# Editing a nanobody against a bacterial DUF7508 domain

A phenylalanine in a loop of the target, a bacterial DUF7508 domain-containing protein, was the landmark of the site addressed by this 122-residue nanobody (VHH). All structures were predicted, and each outcome came from comparing modelled interfaces, with nothing measured experimentally.

Target sequence: MQLRLTRPWRDLNEAEVSRLPGQLGVYELADEDGQVIYVGYAGGKSLFGLRSAVQGHIGSTRAARFRYEVNSQYMSRYHELLMLHARDDGDIPELNRATHSRRPSPVG

Starting nanobody: DVQLVESGGGSVQAGGSLRLSCAASGRTSRIVVLAWFRQAPGKEREFVVAILRLLGSTSYADSVKGRFTISVDNAKDTVYLQMNSLKPEDTAVYYCAAEPYHFGGSGDFDYWGLGTQVTVSS

The predicted pose of the binder on its target:
Amino acid sequence: MQLRLTRPWRDLNEAEVSRLPGQLGVYELADEDGQVIYVGYAGGKSLFGLRSAVQGHIGSTRAARFRYEVNSQYMSRYHELLMLHARDDGDIPELNRATHSRRPSPVG
Amino acid sequence: DVQLVESGGGSVQAGGSLRLSCAASGRTSRIVVLAWFRQAPGKEREFVVAILRLLGSTSYADSVKGRFTISVDNAKDTVYLQMNSLKPEDTAVYYCAAEPYHFGGSGDFDYWGLGTQVTVSS
């Protein structure tokens, strides 16, 4: 079954992110116009789950809103969401493209 | 790159208190989680406590709940560990660790301090 996320969009700020569950799952980020710009996940090594995964985006991108899904099969769901975006929009979201084609600079 | 420097370790009798500090420097704005781990001689390194740098949520190992308190001063890029009611089994080298922001949500602690010794005598 290939379904989009169903939870409402929330503003990407400290108050809303603090209410995220500390569980594993997937999330999407959207810009001010409602365009999804990133799909991410909170994996099994994460101590704070979705809360820490989404917190990392506050102020670090142009993301304005987020939504999420608690899901212990987060990698399968993450890939499913990427494929849905590629099918519907012609490519995976903008920030996922940047991550797939780019590595951090080796000069620290 | 992030450097972490611990301080505040020392020797104390059981029941006593110590306060550890960990000063972070470098590209600290990308740090998402700050944590303390510890390693006793002959044992594997173990998790003690972590804090979400921005939101302040905490997670404690069961063995230290109620006795240890983590806090962060974001203006100084410093995390603290207040250790009360210390027991001989708390004796270890205590390490500060940081999880930076990663696209993809890794949960990995990439940065580690060199550690500070805490010794609790009976």
């Amino acid at each position: 079954m290939q379904l989009r996320l169903t939870r409402p969009w929330r503003d990407l700020n400290e108050a809303e992110v603090s209410r995220l569950p500390g569980q594993l799952g997937v999330y999407e980020l959207a810009d001010e116009d409602g365009q999804v710009i990133y799909v991410g996940y909170a994996g099994g090594k994460s101590l704070f789950g979705l809360r820490s995964a989404v917190q990392g985006h506050i102020g670090s991108t142009r993301a304005a809103r987020f939504r999420y899904e608690v899901n212990s099969q987060y990698m399968s769901r993450y890939h499913e969401l990427l494929m849905l975006h590629a099918r519907d929009d012609g490519d995976i979201p903008e920030l996922n493209r940047a991550t797939h084609s780019r590595r951090p600079s080796p000069v620290g | 790159d992030v450097q972490l420097v611990e301080s505040g370790g020392g020797s104390v009798q059981a029941g006593g208190s110590l306060r550890l500090s960990c000063a972070a420097s470098g590209r600290t704005s990308r740090i998402v989680v700050l944590a303390w781990f510890r390693q006793a001689p002959g044992k594997e390194r173990e998790f003690v406590v972590a804090i979400l740098r921005l939101l302040g949520s905490t997670s404690y190992a069961d063995s230290v709940k109620g006795r240890f308190t983590i806090s962060v001063d974001n203006a100084k890029d410093t995390v603290y560990l207040q250790m009360n009611s210390l027991k001989p089994e708390d004796t270890a080298v205590y390490y500060c660790a940081a999880e930076p922001y990663h696209f993809g949500g890794s949960g990995d602690f990439d940065y580690w301090g060199l550690g500070t010794q805490v010794t609790v005598s009976s």

Numbering ran sequentially along each chain and followed no antibody scheme. In the starting model, that phenylalanine, target F48, was surrounded by binder V33 from CDR1 and A50, L52, S57 and S59 from CDR2. Binder F47 and F109 lay against neighbouring target L47, while CDR3 reached target Y38, K45 and H57. Each candidate was made from, and compared with, the parent sequence, meaning the best design up to that point. All edits refer to the binder.

## V32W

V32W was predicted to bind worse. The CDR1 valine had rested against target S52, whereas tryptophan lay against target Q55 and G56. The indole may have been too large for the space beside the serine, and its new contacts apparently did not compensate.

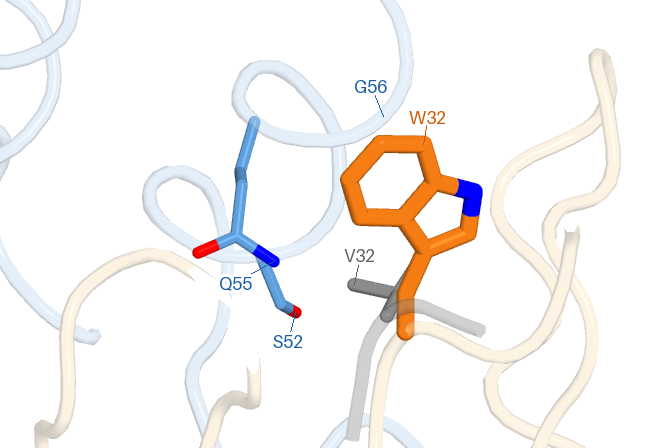
V32W beside target S52, Q55 and G56, with the old side chain in gray, the new one in orange and target residues in blue. These views use one predicted model apiece and draw its polar contacts as dashes; the text goes by what most predictions agree on, which may be fewer bonds.

## L52H

With L52H, the modelled interface deteriorated sharply. This CDR2 leucine had sat among target F48, R51, S52 and Q55, and with histidine the binder could not be placed reliably. A flat, polar ring was probably a poor substitute for a branched hydrocarbon in so central a position.

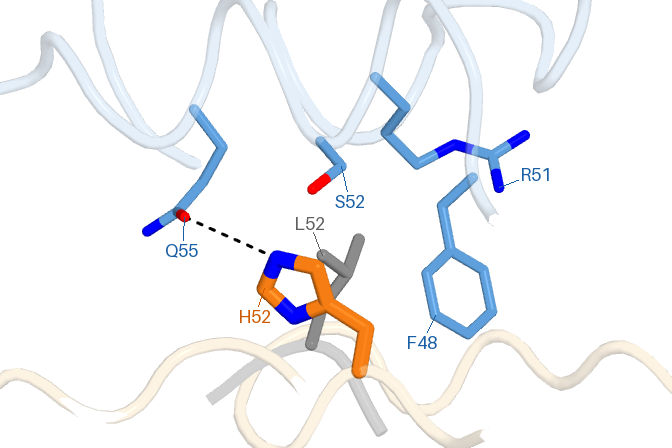
L52H with target F48, R51, S52 and Q55.

## Y101F

Y101F was expected to enhance affinity and entered the parent sequence. The CDR3 tyrosine had lain against target G56 and H57 and hydrogen-bonded to the histidine. Phenylalanine kept the ring contacts and gave up the bond. The hydroxyl may have cost more to remove from water than its hydrogen bond returned.

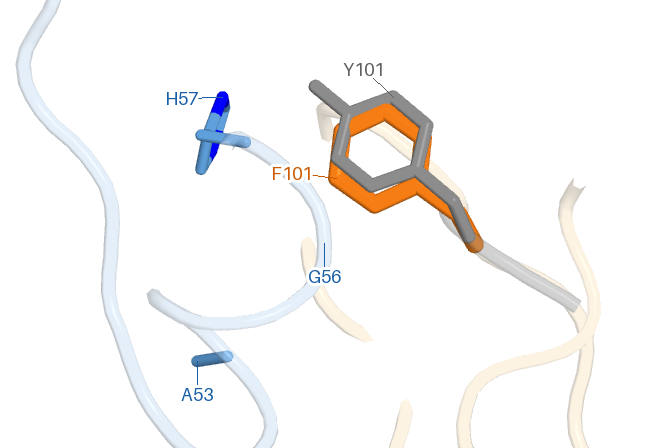
Y101F with target A53, G56 and H57.

## I51F/L54H/F101R/G104K

I51F/L54H/F101R/G104K was predicted to bind far worse, and no dependable arrangement of the complex emerged. In the parent sequence, binder I51 had grazed target F48, L54 had met target E14, Q55 and I58, F101 had covered target G56 and H57, and the G104 backbone had bonded to target Y41. Polar or charged groups thus replaced nonpolar contacts in both CDR2 and CDR3, but no single edit could be blamed.

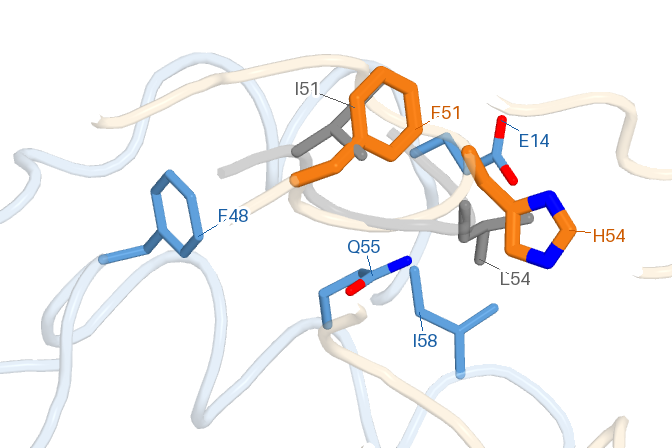
L54H and I51F with target E14, F48, Q55 and I58.

## D108Y

D108Y left predicted binding essentially unchanged and was not adopted. The CDR3 aspartate had formed a salt bridge with target K45, while tyrosine found no consistent partner. The ion pair therefore seemed to add little, as is common when water competes for both charges.

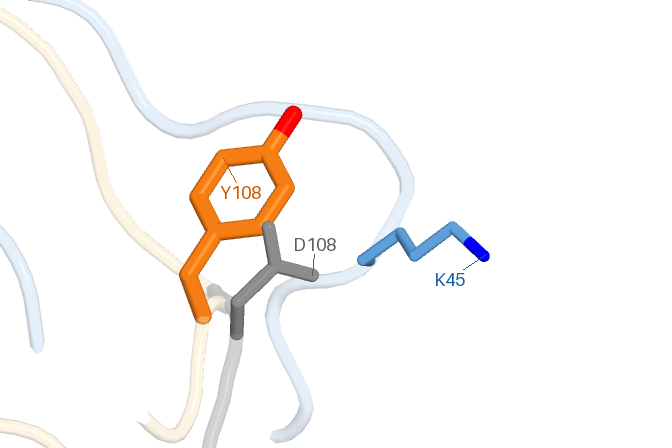
D108Y with target K45.

## L52E/H102W/S106N/G107D

The modelled interface deteriorated severely with L52E/H102W/S106N/G107D, leaving the binder's position uncertain. In CDR3, H102 had made no lasting contact, and S106 and G107 had only skirted the target loop around K45. Placing a carboxylate where binder L52 had met target F48 was the likeliest cause, although the accompanying edits could have altered the shape of CDR3.

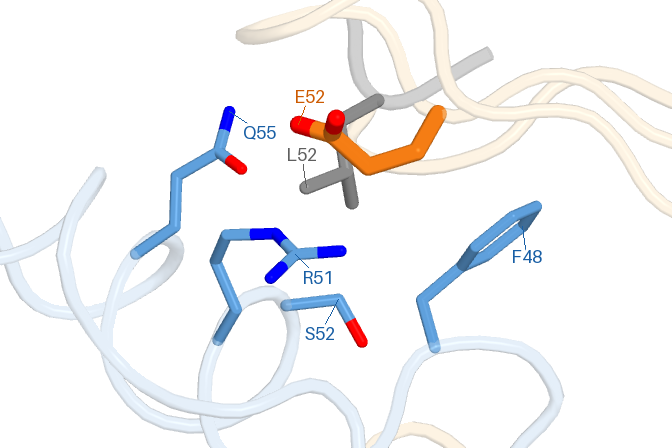
L52E with target F48, R51, S52 and Q55.

## L54W

L54W was expected to reduce affinity. The CDR2 leucine had spanned target E14, Q55 and I58, but tryptophan retained only Q55, and binder V32 also parted from target S52. The larger side chain covered less of the site, suggesting that it fitted poorly between the target's helices.

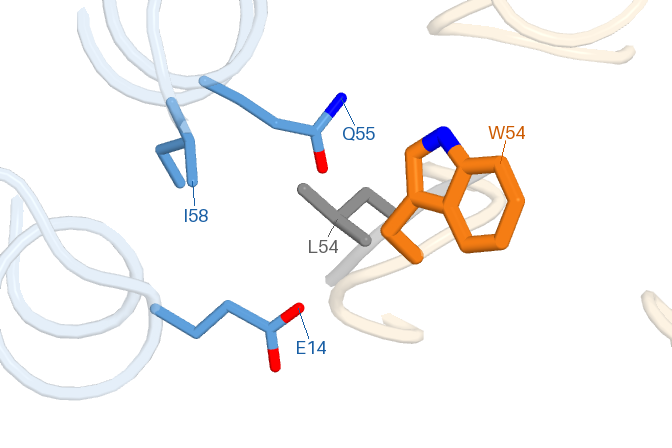
L54W with target E14, Q55 and I58.

## S57F

With S57F the modelled interface improved, and the edit was carried forward. The CDR2 serine had contacted only target F48, whereas phenylalanine also reached target S18 and R51. An aromatic ring suited this surface, plausibly because it could lie against both another ring and the long arginine side chain. Binder L55 lost its own contact with target R51, without cancelling the gain.

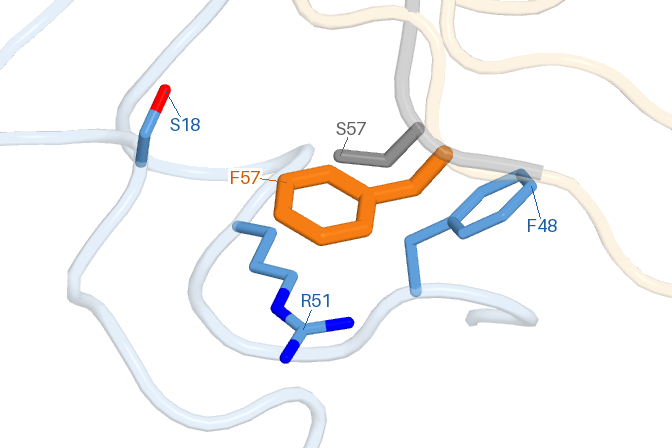
S57F with target S18, F48 and R51.

## L52F/F101P/G104S/G107D

Much weaker binding was predicted for L52F/F101P/G104S/G107D, which yielded no trustworthy model of the complex. It enlarged the leucine beside target F48, removed the ring over target G56 and H57, and replaced glycines that had bonded to target Y38 and skirted target K45 and S46. Crowding in CDR2 and a less flexible CDR3 were both possible causes.

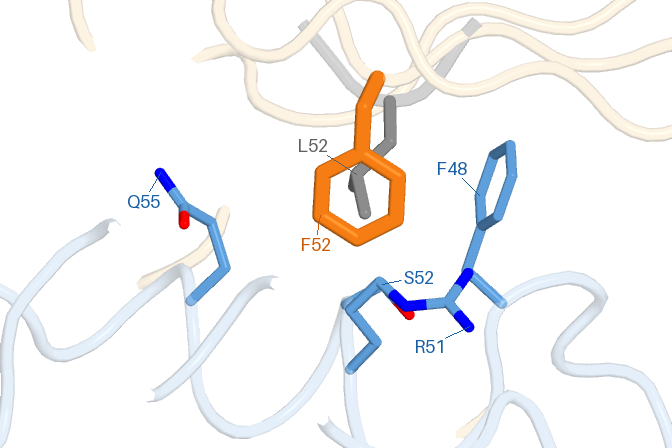
L52F with target F48, R51, S52 and Q55.

## L52T/L54D/F103Y/S106A

L52T/L54D/F103Y/S106A was predicted to bind worse. Binder T52 kept target F48 but lost R51, S52 and Q55, while D54 exchanged leucine's contacts for a negative charge close to target E14. Nearby, binder V32 and L55 also lost contacts.

In CDR3, Y103 retained target Y38, H57 and T99, traded L95 for T61 and added a backbone hydrogen bond to Y38. Binder A106, like the serine, only brushed target K45. Thinner packing and charge repulsion in CDR2 offered the simplest explanation, though neither was tested in isolation.

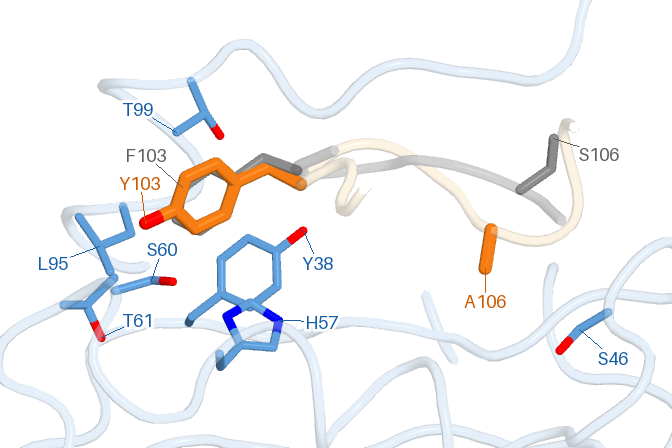
F103Y and S106A with target Y38, S46, H57, S60, T61, L95 and T99.

## L52W

L52W was expected to reduce affinity greatly. Leucine's contacts with target F48, R51, S52 and Q55 gave way to a complex that could not be modelled with confidence. Since tryptophan is itself hydrophobic, this result and the earlier edits here suggested that the position needed leucine's size and shape as well as its nonpolar character.

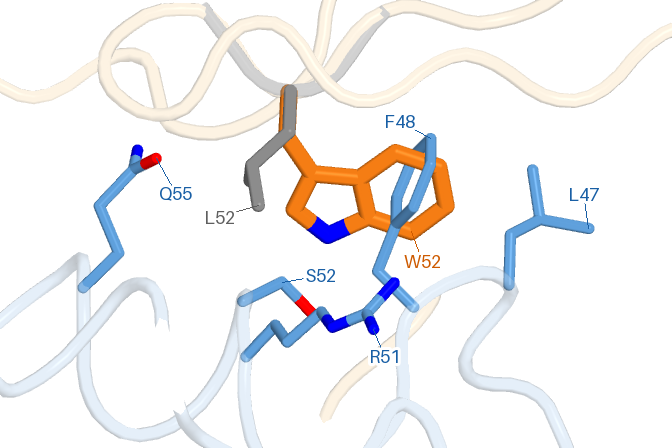
L52W, laid onto the pose of the parent sequence, with target L47, F48, R51, S52 and Q55.

## V32Y

V32Y caused a large deterioration of the modelled interface. In the current parent sequence, valine had contacted target S52 and bonded through its backbone to target Q55. Tyrosine merely grazed Q55, and binder L54 lost target E14 and I58. As with tryptophan, an aromatic side chain seemed too bulky here, although size alone did not explain why tyrosine fared so poorly.

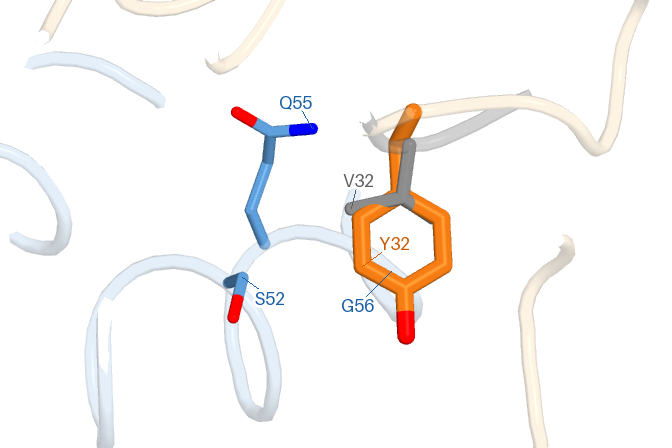
V32Y with target S52, Q55 and G56.

## I51Y/L55T/T58Y/S106G

I51Y/L55T/T58Y/S106G was predicted to bind better and became the parent sequence. The clearest local change was in CDR2, where binder L55 had contacted target E14 and V17 and made a backbone hydrogen bond to target Q55. Threonine instead lay against target S18 and hydrogen-bonded to Q55, a reasonable match for a small polar side chain.

Binder Y51 and Y58, like their predecessors, scarcely reached target F48, and G106 stayed at the fringe of target K45 and S46. Elsewhere, the binder R53 backbone gained a bond to target Q55, F101 reached target S60 and F103 reached target T61. The loops may have settled more closely overall, but the gain could not be assigned to any one edit.

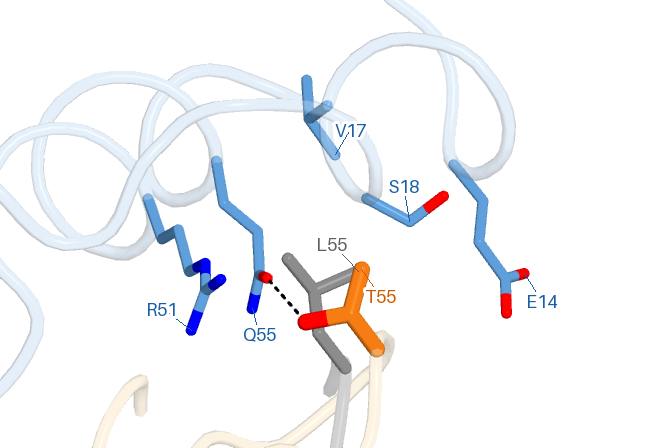
L55T with target E14, V17, S18, R51 and Q55.

## G104R

The modelled interface deteriorated with G104R. The backbone hydrogen bond at this CDR3 position moved from target Y38 to Y41, and binder F103 took over the bond to Y38. Meanwhile, binder G105 lost its main-chain pairing with target G43, and F101 lost target S60. Glycine probably allowed a close approach or loop conformation that a residue with a side chain could not reproduce.

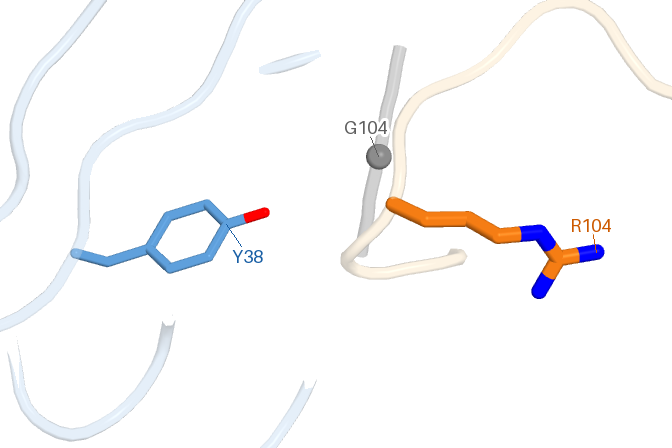
G104R with target Y38.

## L54Q

Weaker binding was predicted for L54Q. Glutamine stayed against target E14 and gained a hydrogen bond to it, but lost leucine's contact with target Q55. As with tryptophan, the replacement covered only part of the leucine's footprint, and the added polar bond apparently did not make up the difference.

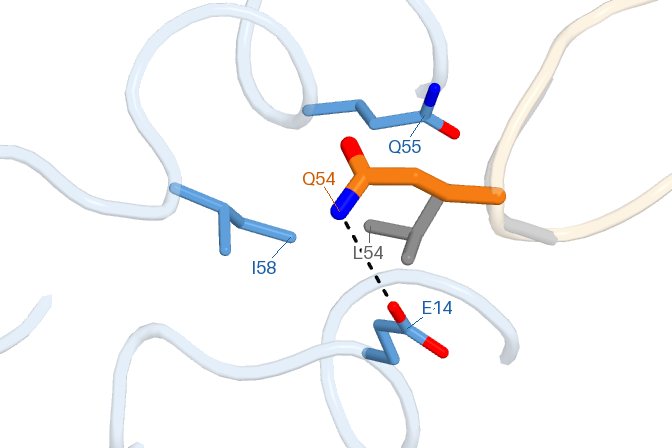
L54Q with target E14, Q55 and I58.

## R53S

R53S was expected to reduce affinity substantially. The CDR2 arginine had bonded to target Q55 through its backbone, whereas serine made only marginal contact, and binder G105 lost its pairing with target G43. Because serine has the same backbone groups, the contacts did not fully explain so large an effect. The arginine may have helped to hold the loops in position.

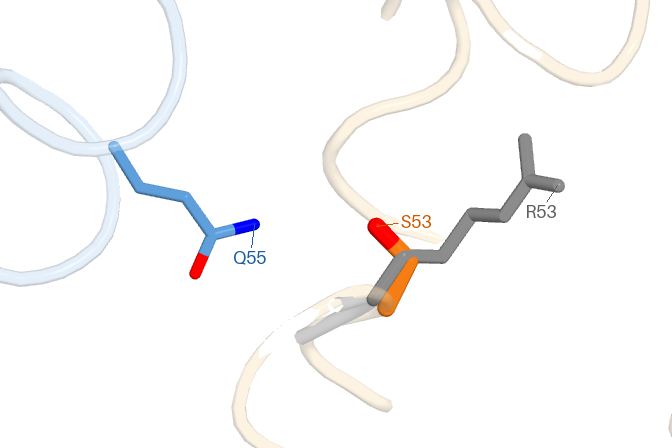
R53S with target Q55.

## S59E/F101L/G104N/D108Y

S59E/F101L/G104N/D108Y was predicted to bind worse. Binder E59 remained against target F48, L101 kept target G56 and H57 but lost S60 and T61, and Y108 again gave up the salt bridge to target K45.

Binder N104 repeated the pattern of R104: its backbone bond moved to target Y41, F103 bonded to target Y38, and G105 separated from target G43. Binder F103 also lost target L95. These changes pointed to a displaced CDR3, although the individual effects were not separable.

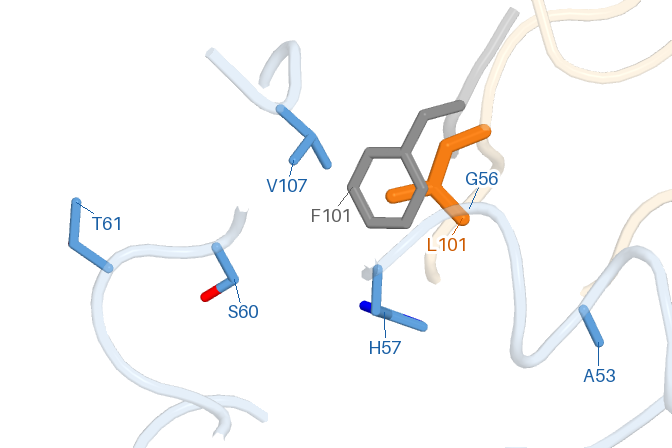
F101L with target A53, G56, H57, S60, T61 and V107.

## L52F/L54E/F57L/Y58D

With L52F/L54E/F57L/Y58D, the modelled interface deteriorated drastically and no reliable binding mode remained. These CDR2 edits enlarged the central leucine, put an acid where L54 had met target E14, and removed the ring lying against target S18, F48 and R51. They also added a charge where Y58 had skimmed target F48. Several of these changes could have contributed.

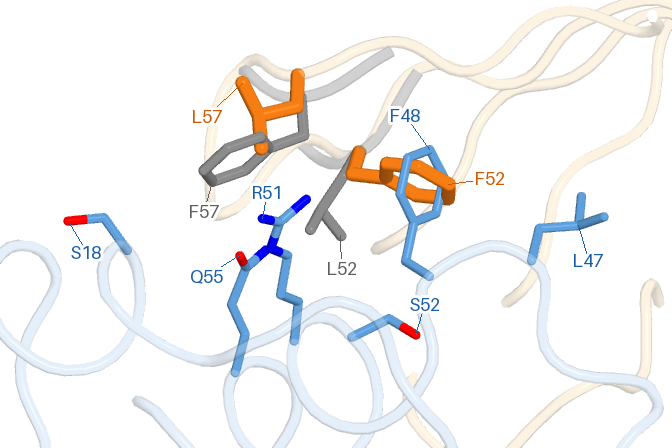
L52F and F57L, laid onto the pose of the parent sequence, with target S18, L47, F48, R51, S52 and Q55.

## F101P

F101P was expected to reduce affinity. Phenylalanine had extended across target G56, H57, S60 and T61, while proline reached only G56. Binder F103 lost target T61 and L95, and the backbone bond to target Y38 passed from G104 to F103. Proline's short, rigid ring probably both uncovered this surface and shifted the adjoining loop.

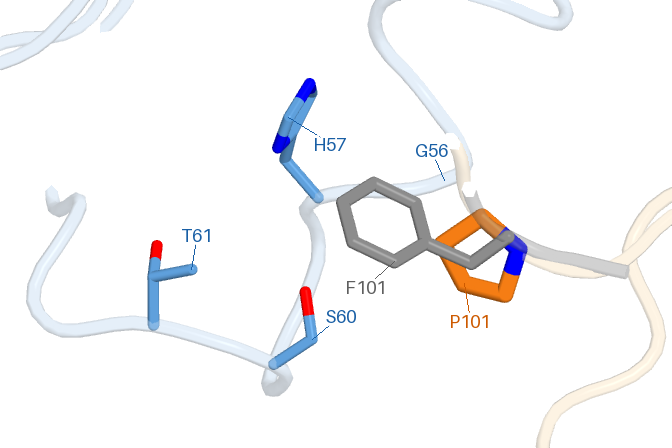
F101P with target G56, H57, S60 and T61.

## Final design and requirements of the site

The best design overall carried I51Y/L55T/S57F/T58Y/Y101F/S106G. It was predicted to bind far better than the starting nanobody, and its interface was modelled with confidence.

Final sequence: DVQLVESGGGSVQAGGSLRLSCAASGRTSRIVVLAWFRQAPGKEREFVVAYLRLTGFYSYADSVKGRFTISVDNAKDTVYLQMNSLKPEDTAVYYCAAEPFHFGGGGDFDYWGLGTQVTVSS

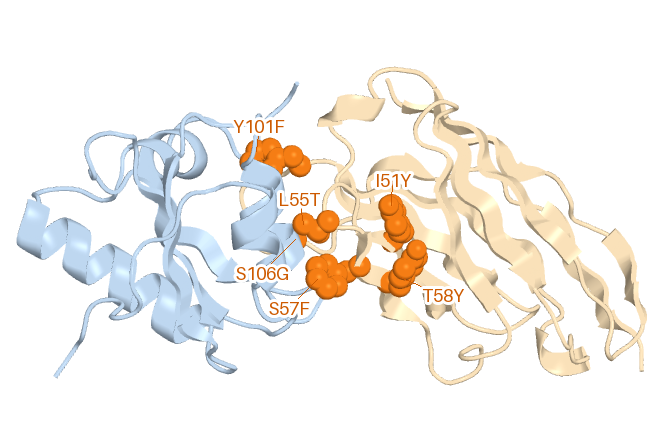
The final complex, with the target in pale blue, the binder in pale orange and side chains that differ from the start as orange spheres.

The predictions favored close, largely nonpolar packing around target F48 and the adjoining R51, S52 and Q55. Binder L52 was central, and every candidate replacing it fared worse. Phenylalanine at binder position 57 extended this patch, while compact aliphatic side chains were preferred at positions 32 and 54. Binder R53 was worth retaining, and T55 supplied a hydrogen bond to target Q55, although its benefit was never isolated.

In CDR3, the predictions favored phenylalanine at position 101 over target G56 and H57, with F103 retained against target Y38, H57 and L95. Glycine was preferred at position 104, where it accompanied main-chain pairing between binder G105 and target G43. The salt bridge from binder D108 to target K45 appeared dispensable.

The models argued against large aromatics at binder positions 32, 52 and 54, acids facing target E14, side chains at position 104 and a smaller residue at position 101. They also gave no support for sacrificing well-fitted packing to gain a hydrogen bond.